The target is a peroxiredoxin from Halomicrobium.

Target sequence: MLDAGDPAPDFDLPRPLADGDETYRLSAAAHEAPVVVAFLGADESGTALLRDLAAVDWSRSIDRLSVLGVGIADLDTVEALATDLDLPFPLLADPNAFFAERYDALAETPDGWRPRRALFVVDRSCRFQFAWRAEDPAADPPIDDVLGALESI

Starting minibinder sequence: MSEELRLELDPNGRYVLRKIEGEEKKEKYEIVVEKDEEGNYIARFIHRNATPELAEEYFETFLRVMERLMKQLGLENKWRAEFEFVDD

Here is the predicted structure of the unmutated complex.
């Protein structure tokens, strides 16, 4: 399981709603500024996490950062969600749970493997400064701890 | 030839193989499954417009995802992996 101090697995994914061949590359974004990365399913708890992240005043903790969502859902679902919520940050799609697997953002259940919410702070060396994964769908996301981790970079 | 299926995680968290229909959008990272002439399943990881160093890291992740799916389906010994780059 990936924890604080470990290298963050890199990825390059298409930017949703972007023209042409634009992609998001985590290591490139992290080089410019710390990144808050959120993994989530397209259910009510994931939607609530996106709203919470959109409402945070990040400038309280750090002058520059990026925020990034990764929706464990098909591209059309992710694009609709990002549009419906008018998110101020990108929401990327992970429809086969490929990156969710790399980030341990799946929970085993009797019926299969479910997306679970996860929050990470990635520093400018592309290493985790903070890692959290919901133990159950009702877990409260630790936004204050994320803000604290950003202050410590 | 064999019907081509795309691997997805459904809203309930089950891996499903969904039939590819017509003019669907192409994903940058696809896992597509089909049956060969000998009756074994071929899982193809399709990496579109690949970044070569990321492609090597992804092979092990692809195998883990496929192991989960094939275990879920009871097909642990009936499949093999192929890796494909596509430039478009």
């Amino acid at each position: 399981m990936l924890d604080a101090g470990d290298p963050a697995p890199d990825f390059d994914l298409p930017r949703p709603l972007a023209d042409g061949d634009e992609t998001y590359r985590l290591s490139a974004a992290a080089h410019e500024a710390p990144v808050v990365v959120a993994f989530l399913g397209a259910d009510e708890s994931g939607t609530a996490l996106l709203r919470d992240l959109a409402a945070v005043d990040w400038s309280r903790s750090i002058d520059r950062l990026s925020v990034l969502g990764v929706g464990i859902a098909d591209l059309d679902t992710v694009e609709a969600l990002a549009t419906d919520l008018d998110l101020p940050f990108p929401l990327l799609a992970d429809p086969n749970a490929f990156f969710a697997e790399r980030y341990d953002a799946l929970a085993e259940t009797p019926d299969g493997w479910r997306p679970r919410r996860a929050l990470f702070v990635v520093d400018r060396s592309c290493r985790f400064q903070f890692a959290w994964r919901a133990e159950d769908p009702a877990a409260d996301p630790p936004i204050d701890d994320v803000l604290g981790a950003l202050e410590s970079i | 030839m064999s019907e081509e299926l795309r691997l997805e995680l459904d809203p309930n968290g089950r891996y499903v193989l969904r039939k590819i229909e017509g003019e669907e959008k192409k994903e940058k990272y696809e896992i597509v499954v089909e049956k060969d002439e000998e009756g074994n399943y071929i899982a193809r990881f399709i990496h579109r417009n690949a970044t070569p160093e990321l492609a090597e890291e992804y092979f092990e992740t692809f195998l883990r995802v496929m192991e989960r799916l094939m275990k879920q389906l009871g097909l642990e010994n009936k499949w093999r992996a192929e890796f494909e780059f596509v430039d478009d």

All structures and binding outcomes here are computer predictions, not measurements.

Round 1 makes two mutations in the binder, L9V and F83S. L9, on the first strand, lies against target A97 and P115 and forms a backbone hydrogen bond with target P95, while F83, on the fifth strand, has no lasting contact with the target. Predicted affinity is higher, and the pair becomes the running best. V9 keeps the backbone bond but now packs against target I72 and A73. Elsewhere, binder T61 gains a hydrogen bond to target R102, and binder Y15 leaves target W113. Valine suits strands and may fit this spot better, though its effect cannot be separated from that of F83S.

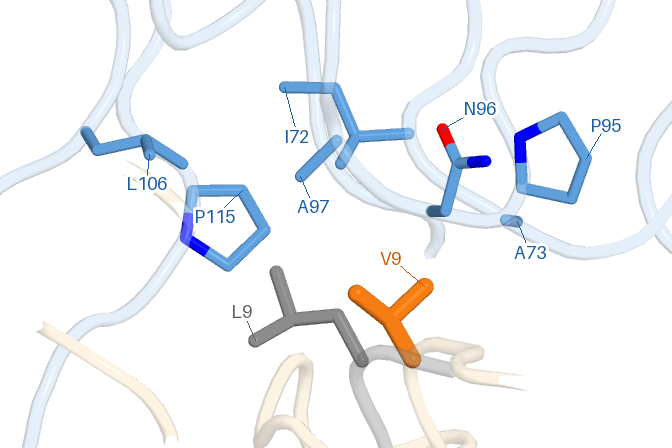
L9V, with the old side chain in gray, the new one in orange, and target residues including I72, A73 and P95 in blue. Each close-up shows one of several predicted models, with close polar atoms joined by dashes; the discussion ignores those that don't recur across predictions.

Round 2 tries L5Y, at a first-strand position that makes no steady contact with the target. The variant scores above the running best and is carried forward. Y5 makes no steady contact either, but binder E8 and P11 now rest against target D74 and T77 respectively, while contacts with target L13 and P14 are lost. The gain may be indirect, as the contacts offer no clear explanation.

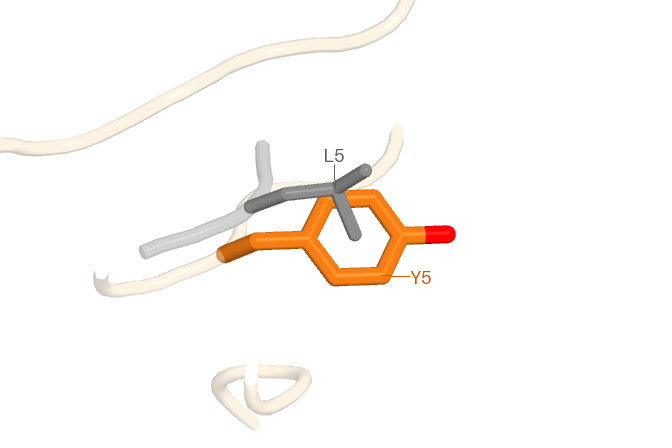
L5Y, with no target residue near enough to be drawn.

In round 3, E27W replaces a loop glutamate that only grazes target L75. The modelled interaction gets stronger, and the mutation is kept. W27 lies against target L75 and P95, and binder V9 picks up target N96. A broad aromatic ring probably covers this nonpolar patch better than a carboxylate can.

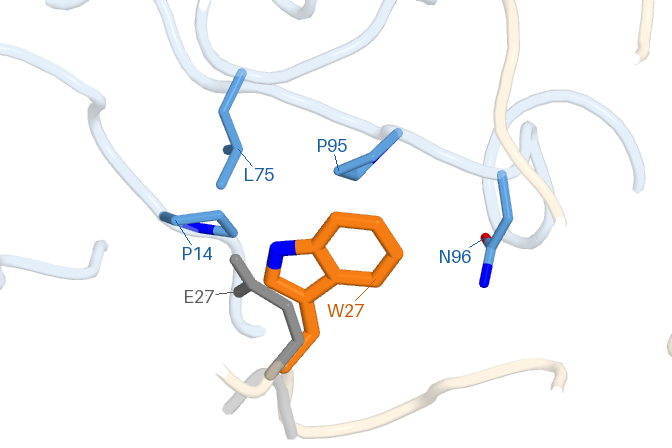
E27W beside target P14, L75, P95 and N96.

Round 4 returns to the first strand with V9W. The valine touches target I72, A73 and N96, and its backbone hydrogen-bonds to those of target D74 and P95. Predicted affinity is much lower, so V9 stays. The tryptophan reaches target A97, L106, W113, R114 and P115, but gives up A73, N96 and the backbone bond to D74. Binder Y29 also loses its backbone bond to target N96. The large ring likely pushes the strand out of place, which would explain why wider contact does not help.

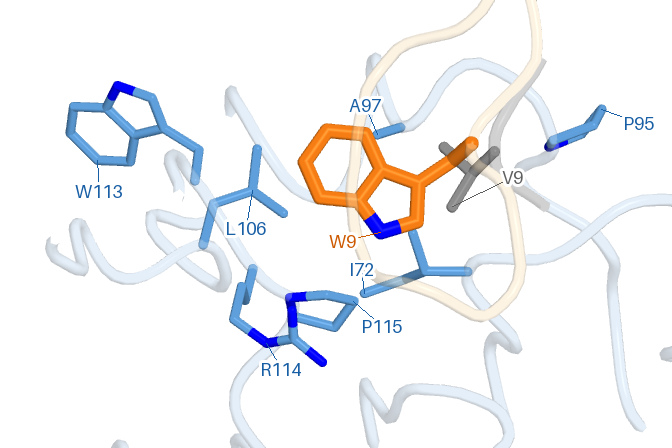
V9W among target I72, P95, L106, W113 and P115.

Round 5 makes K71R on the binder's helix, where the lysine has no consistent partner on the target. The mutation is predicted to be neutral and is not adopted. The arginine finds no steady partner either, so exchanging one positive side chain for another seems to matter little here.

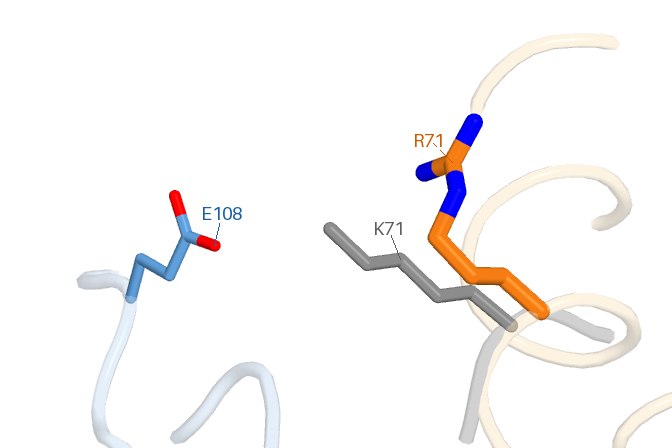
K71R, shown with target E108.

Round 6 combines D10N and R68Y. D10, on the first strand, brushes target A73 and D74, while R68, on the helix, forms a salt bridge with target E101 and leans on target W113. The pair scores far below the running best and is dropped. The variant cannot be placed on the target with confidence, so its contacts are unknown. Tyrosine cannot form the salt bridge, which is a plausible cause, but D10N may also contribute.

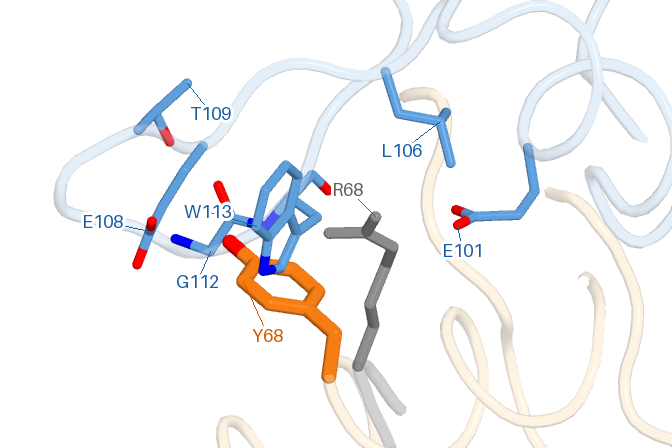
R68Y, overlaid on the earlier design's pose, near target E101, L106 and W113.

Round 7 tests I31L, on the third strand, where the isoleucine sits against target N96. The modelled interaction gets much weaker, and I31 is retained. Leucine only skims N96, and other contacts go too, including the hydrogen bond from binder T61 to target R102. Since the two side chains are the same size, the position of the branch probably matters, both for packing and for supporting the strand.

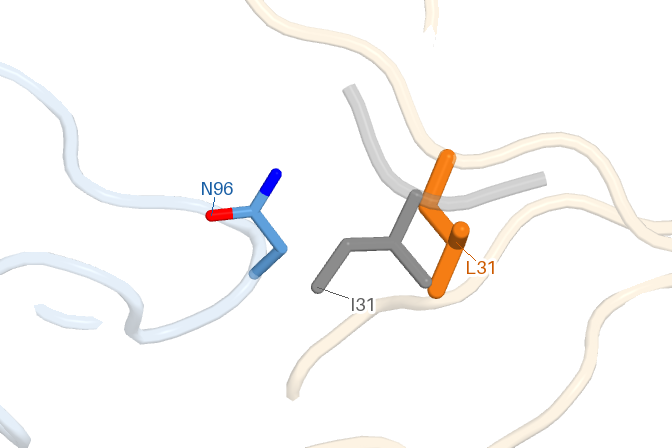
I31L next to target N96.

In round 8, G13Y adds a side chain to a second-strand glycine that lightly touches target W113, R114 and P115. It is predicted to be strongly deleterious and is set aside. Y13 packs against target G41, W113 and P115 and hydrogen-bonds to the backbone of target A42. Binder V9, however, loses target I72 and its backbone bond to target D74. Making room for the ring appears to disturb the neighbouring strand.

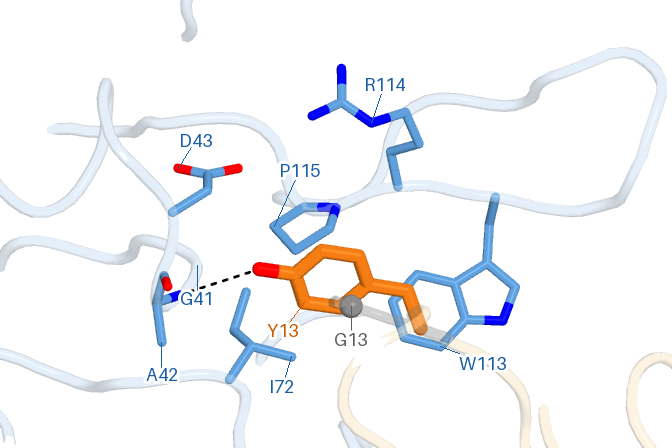
G13Y with target G41, A42, W113 and P115.

Round 9 makes F45Y on the fourth strand, where the phenylalanine meets target F98. Predicted affinity is lower, and the running best stands. Y45 still meets F98, so the contacts do not explain the drop. One possibility is that the added hydroxyl is partly buried without a hydrogen-bonding partner.

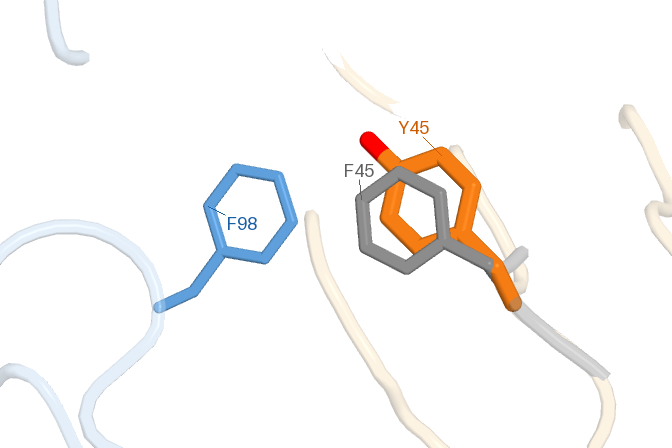
F45Y beside target F98.

Round 10 pairs P11A with D36L. P11, in a loop, rests on target T77, whereas D36, on the third strand, has no regular contact with the target. Together they are predicted to be beneficial, and both enter the running best. A11 makes only light contact with target A42, D74 and T77, L36 gains no steady partner, and binder K25 gains a salt bridge to target E79. Removing the proline may let the loop settle differently, but either mutation could be responsible.

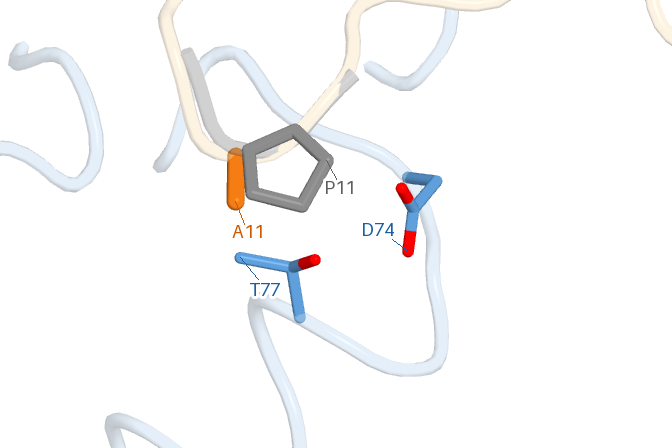
P11A near target D74 and T77.

Round 11 reverses a charge on the helix with R64E. The arginine lies along target E101 and forms a salt bridge with it. The variant scores far below the running best, so R64 remains. E64 still touches E101, but now puts one negative charge beside another, and binder K25 loses its salt bridge to target D21. Turning attraction into repulsion is the likely main cost.

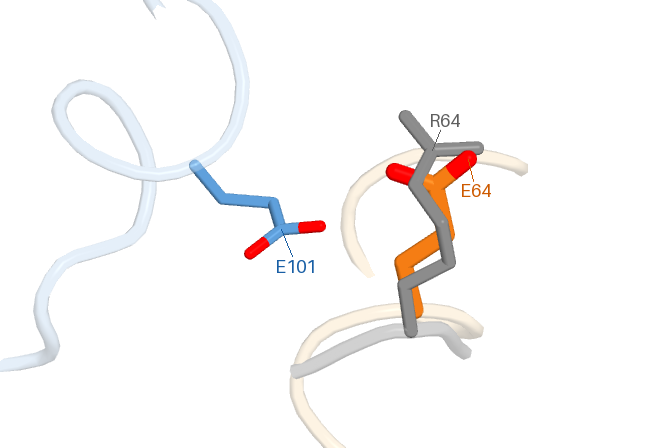
R64E next to target E101.

Round 12 introduces A11W and E30G. Loop residue A11 grazes target A42, D74 and T77, and E30, on the third strand, just reaches target N96. Predicted affinity is much lower, and neither mutation is kept. Both new residues make the same faint contacts as before, but the binder loses the K25 bridge to target D21, the Y29 backbone bond to target N96 and the packing of E57 on target R102. Glycine may loosen the strand, or tryptophan may crowd the loop, and this round cannot distinguish the two.

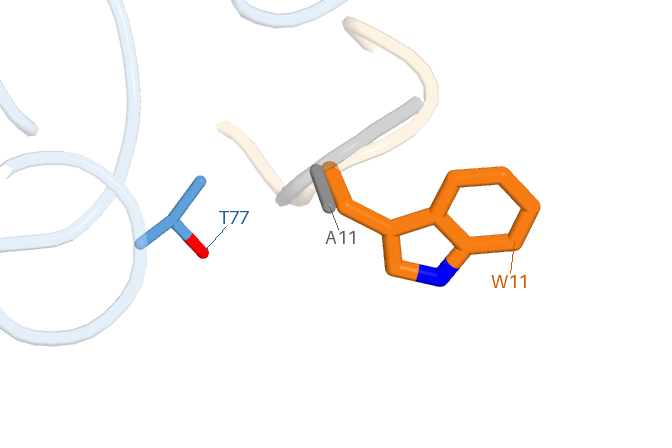
A11W, shown with target T77.

Round 13 tries G13H, at the glycine that skims target W113, R114 and P115. The modelled interaction becomes far weaker, and the glycine stays. H13 presses against target D43 and P115, while binder E8 loses contact with target D74. As with tyrosine, a side chain here seems to shift the first strand on the target.

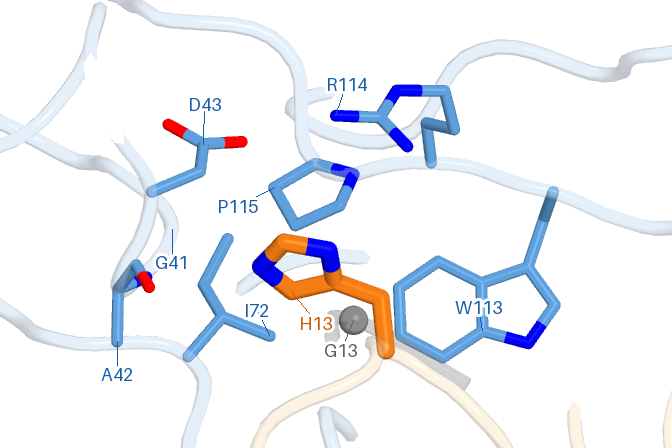
G13H among target D43, W113, R114 and P115.

In round 14, Y58W enlarges a helix residue nestled against target F98, F99 and R102. This is predicted to be strongly deleterious, so Y58 is retained. W58 touches the same residues, and binder K25 loses its salt bridge to target E79. That alone hardly explains so large a drop, though the wider ring may fit the site less well.

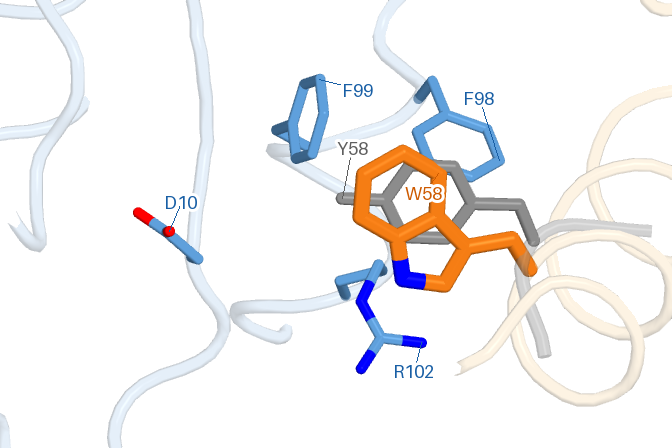
Y58W with target D10, F98, F99 and R102.

Round 15 makes F45Y again, now in a binder carrying A11 and L36, with F45 still against target F98. It scores far below the running best and is discarded. Y45 keeps the F98 contact, but binder K25 loses both target L75 and the bridge to target E79. A loss in both backgrounds suggests that this position tolerates the hydroxyl poorly.

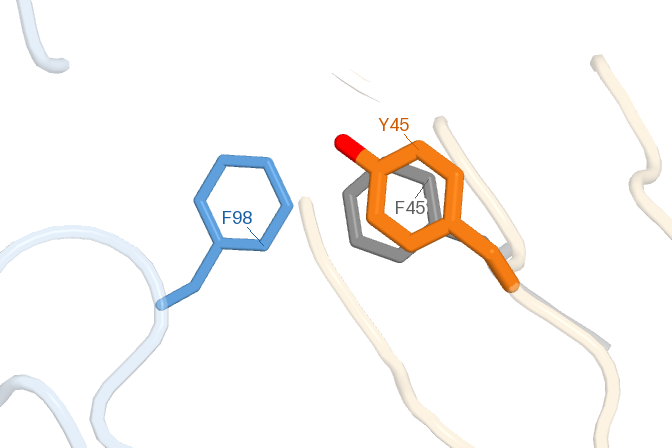
F45Y next to target F98.

Round 16 tests E8R on the first strand, where the glutamate lies against target D74 despite their shared negative charge. Predicted affinity is much lower, and E8 stays. The arginine forms no salt bridge with D74 and rests on target P95 instead. The original packing may be worth more than the repulsion costs, and reversing a charge does not ensure that the new side chain will point toward the opposite one.

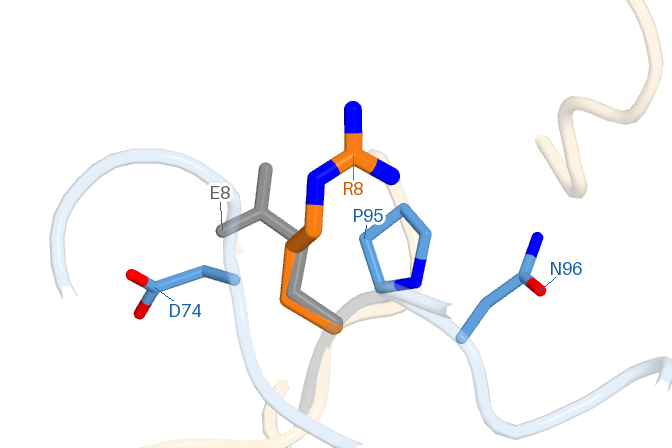
E8R near target D74, P95 and N96.

Round 17 combines G13E and T61M. G13 has only its light contact with target W113, R114 and P115, while T61, on the helix, touches target F98, E101 and R102 and hydrogen-bonds to R102. The modelled interaction gets much weaker, leaving the running best unchanged. E13 packs against target D43 and P115 and bonds to the D43 backbone, but brings its charge close to that aspartate's. M61 trades target E101 for F99 and lacks the bond to R102. Crowding or repulsion at position 13 could be responsible, as could the lost hydrogen bond.

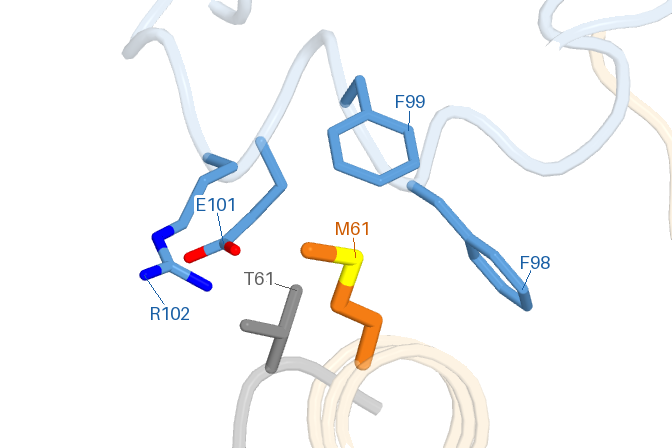
T61M among target F98, F99, E101 and R102.

Round 18 makes G13M and Q72V. The glycine again just reaches target W113, R114 and P115, and Q72, on the helix, brushes target G112 and W113. The pair scores below the running best and is not kept. M13 lies against target G41, D43 and P115, V72 grazes target D111 and G112, and binder R14 no longer packs against target R114. The result fits a shortage of room at position 13, although Q72V may play a part.

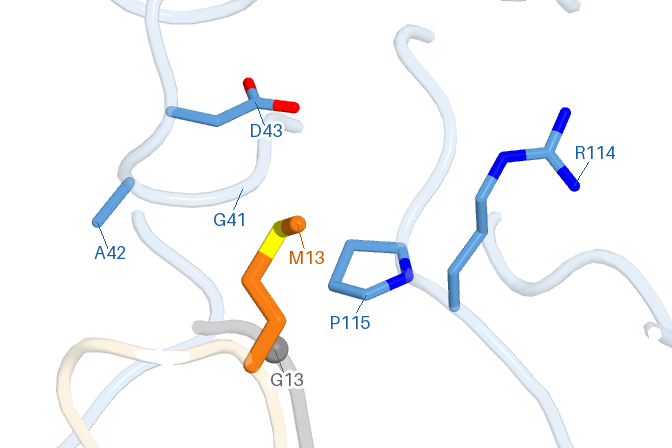
G13M beside target G41, D43, R114 and P115.

The best design overall comes from round 10 and carries L5Y, L9V, P11A, E27W, D36L and F83S. Its predicted affinity is much higher than that of the starting binder, and its interface is modelled with confidence.

Final sequence: MSEEYRLEVDANGRYVLRKIEGEEKKWKYEIVVEKLEEGNYIARFIHRNATPELAEEYFETFLRVMERLMKQLGLENKWRAESEFVDD

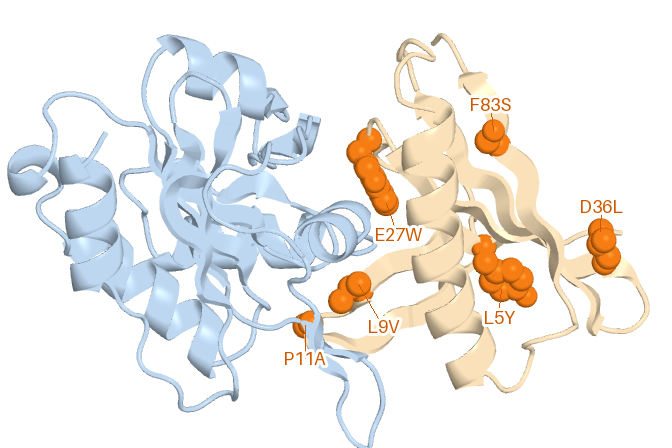
The whole final complex, with the target in pale blue, the binder in pale orange, and side chains that differ from the start as orange spheres.

Against this target, the predictions favor a binder whose first strand forms backbone hydrogen bonds with target D74 and P95. A compact valine at binder position 9 fits against target I72 and A73, and glutamate is preferred to arginine at position 8. In the binder's loop, a large aromatic at position 27 covers target L75 and P95, while K25 pairs with target D21 and E79. Target N96 is met by the backbone of binder Y29 and by isoleucine, in preference to leucine, at position 31.

Around target F98, the predictions favor phenylalanine at binder position 45 and tyrosine at 58. The binder's helix also matches the nearby charges, with R64 and R68 facing target E101, and with E57 and the hydrogen-bonding T61 facing target R102. Of these polar residues only R64 is tested alone, so it has the firmest support.

The predictions argue against bulk at binder position 9, a negative charge at 64, and even modest enlargement of the rings at 45 and 58. They also favor keeping glycine at 13, where every variant tried scores lower, whether the mutation comes alone or in a pair. Where the backbones already lie close together, the extra contacts of a larger side chain do not seem to repay the disturbance.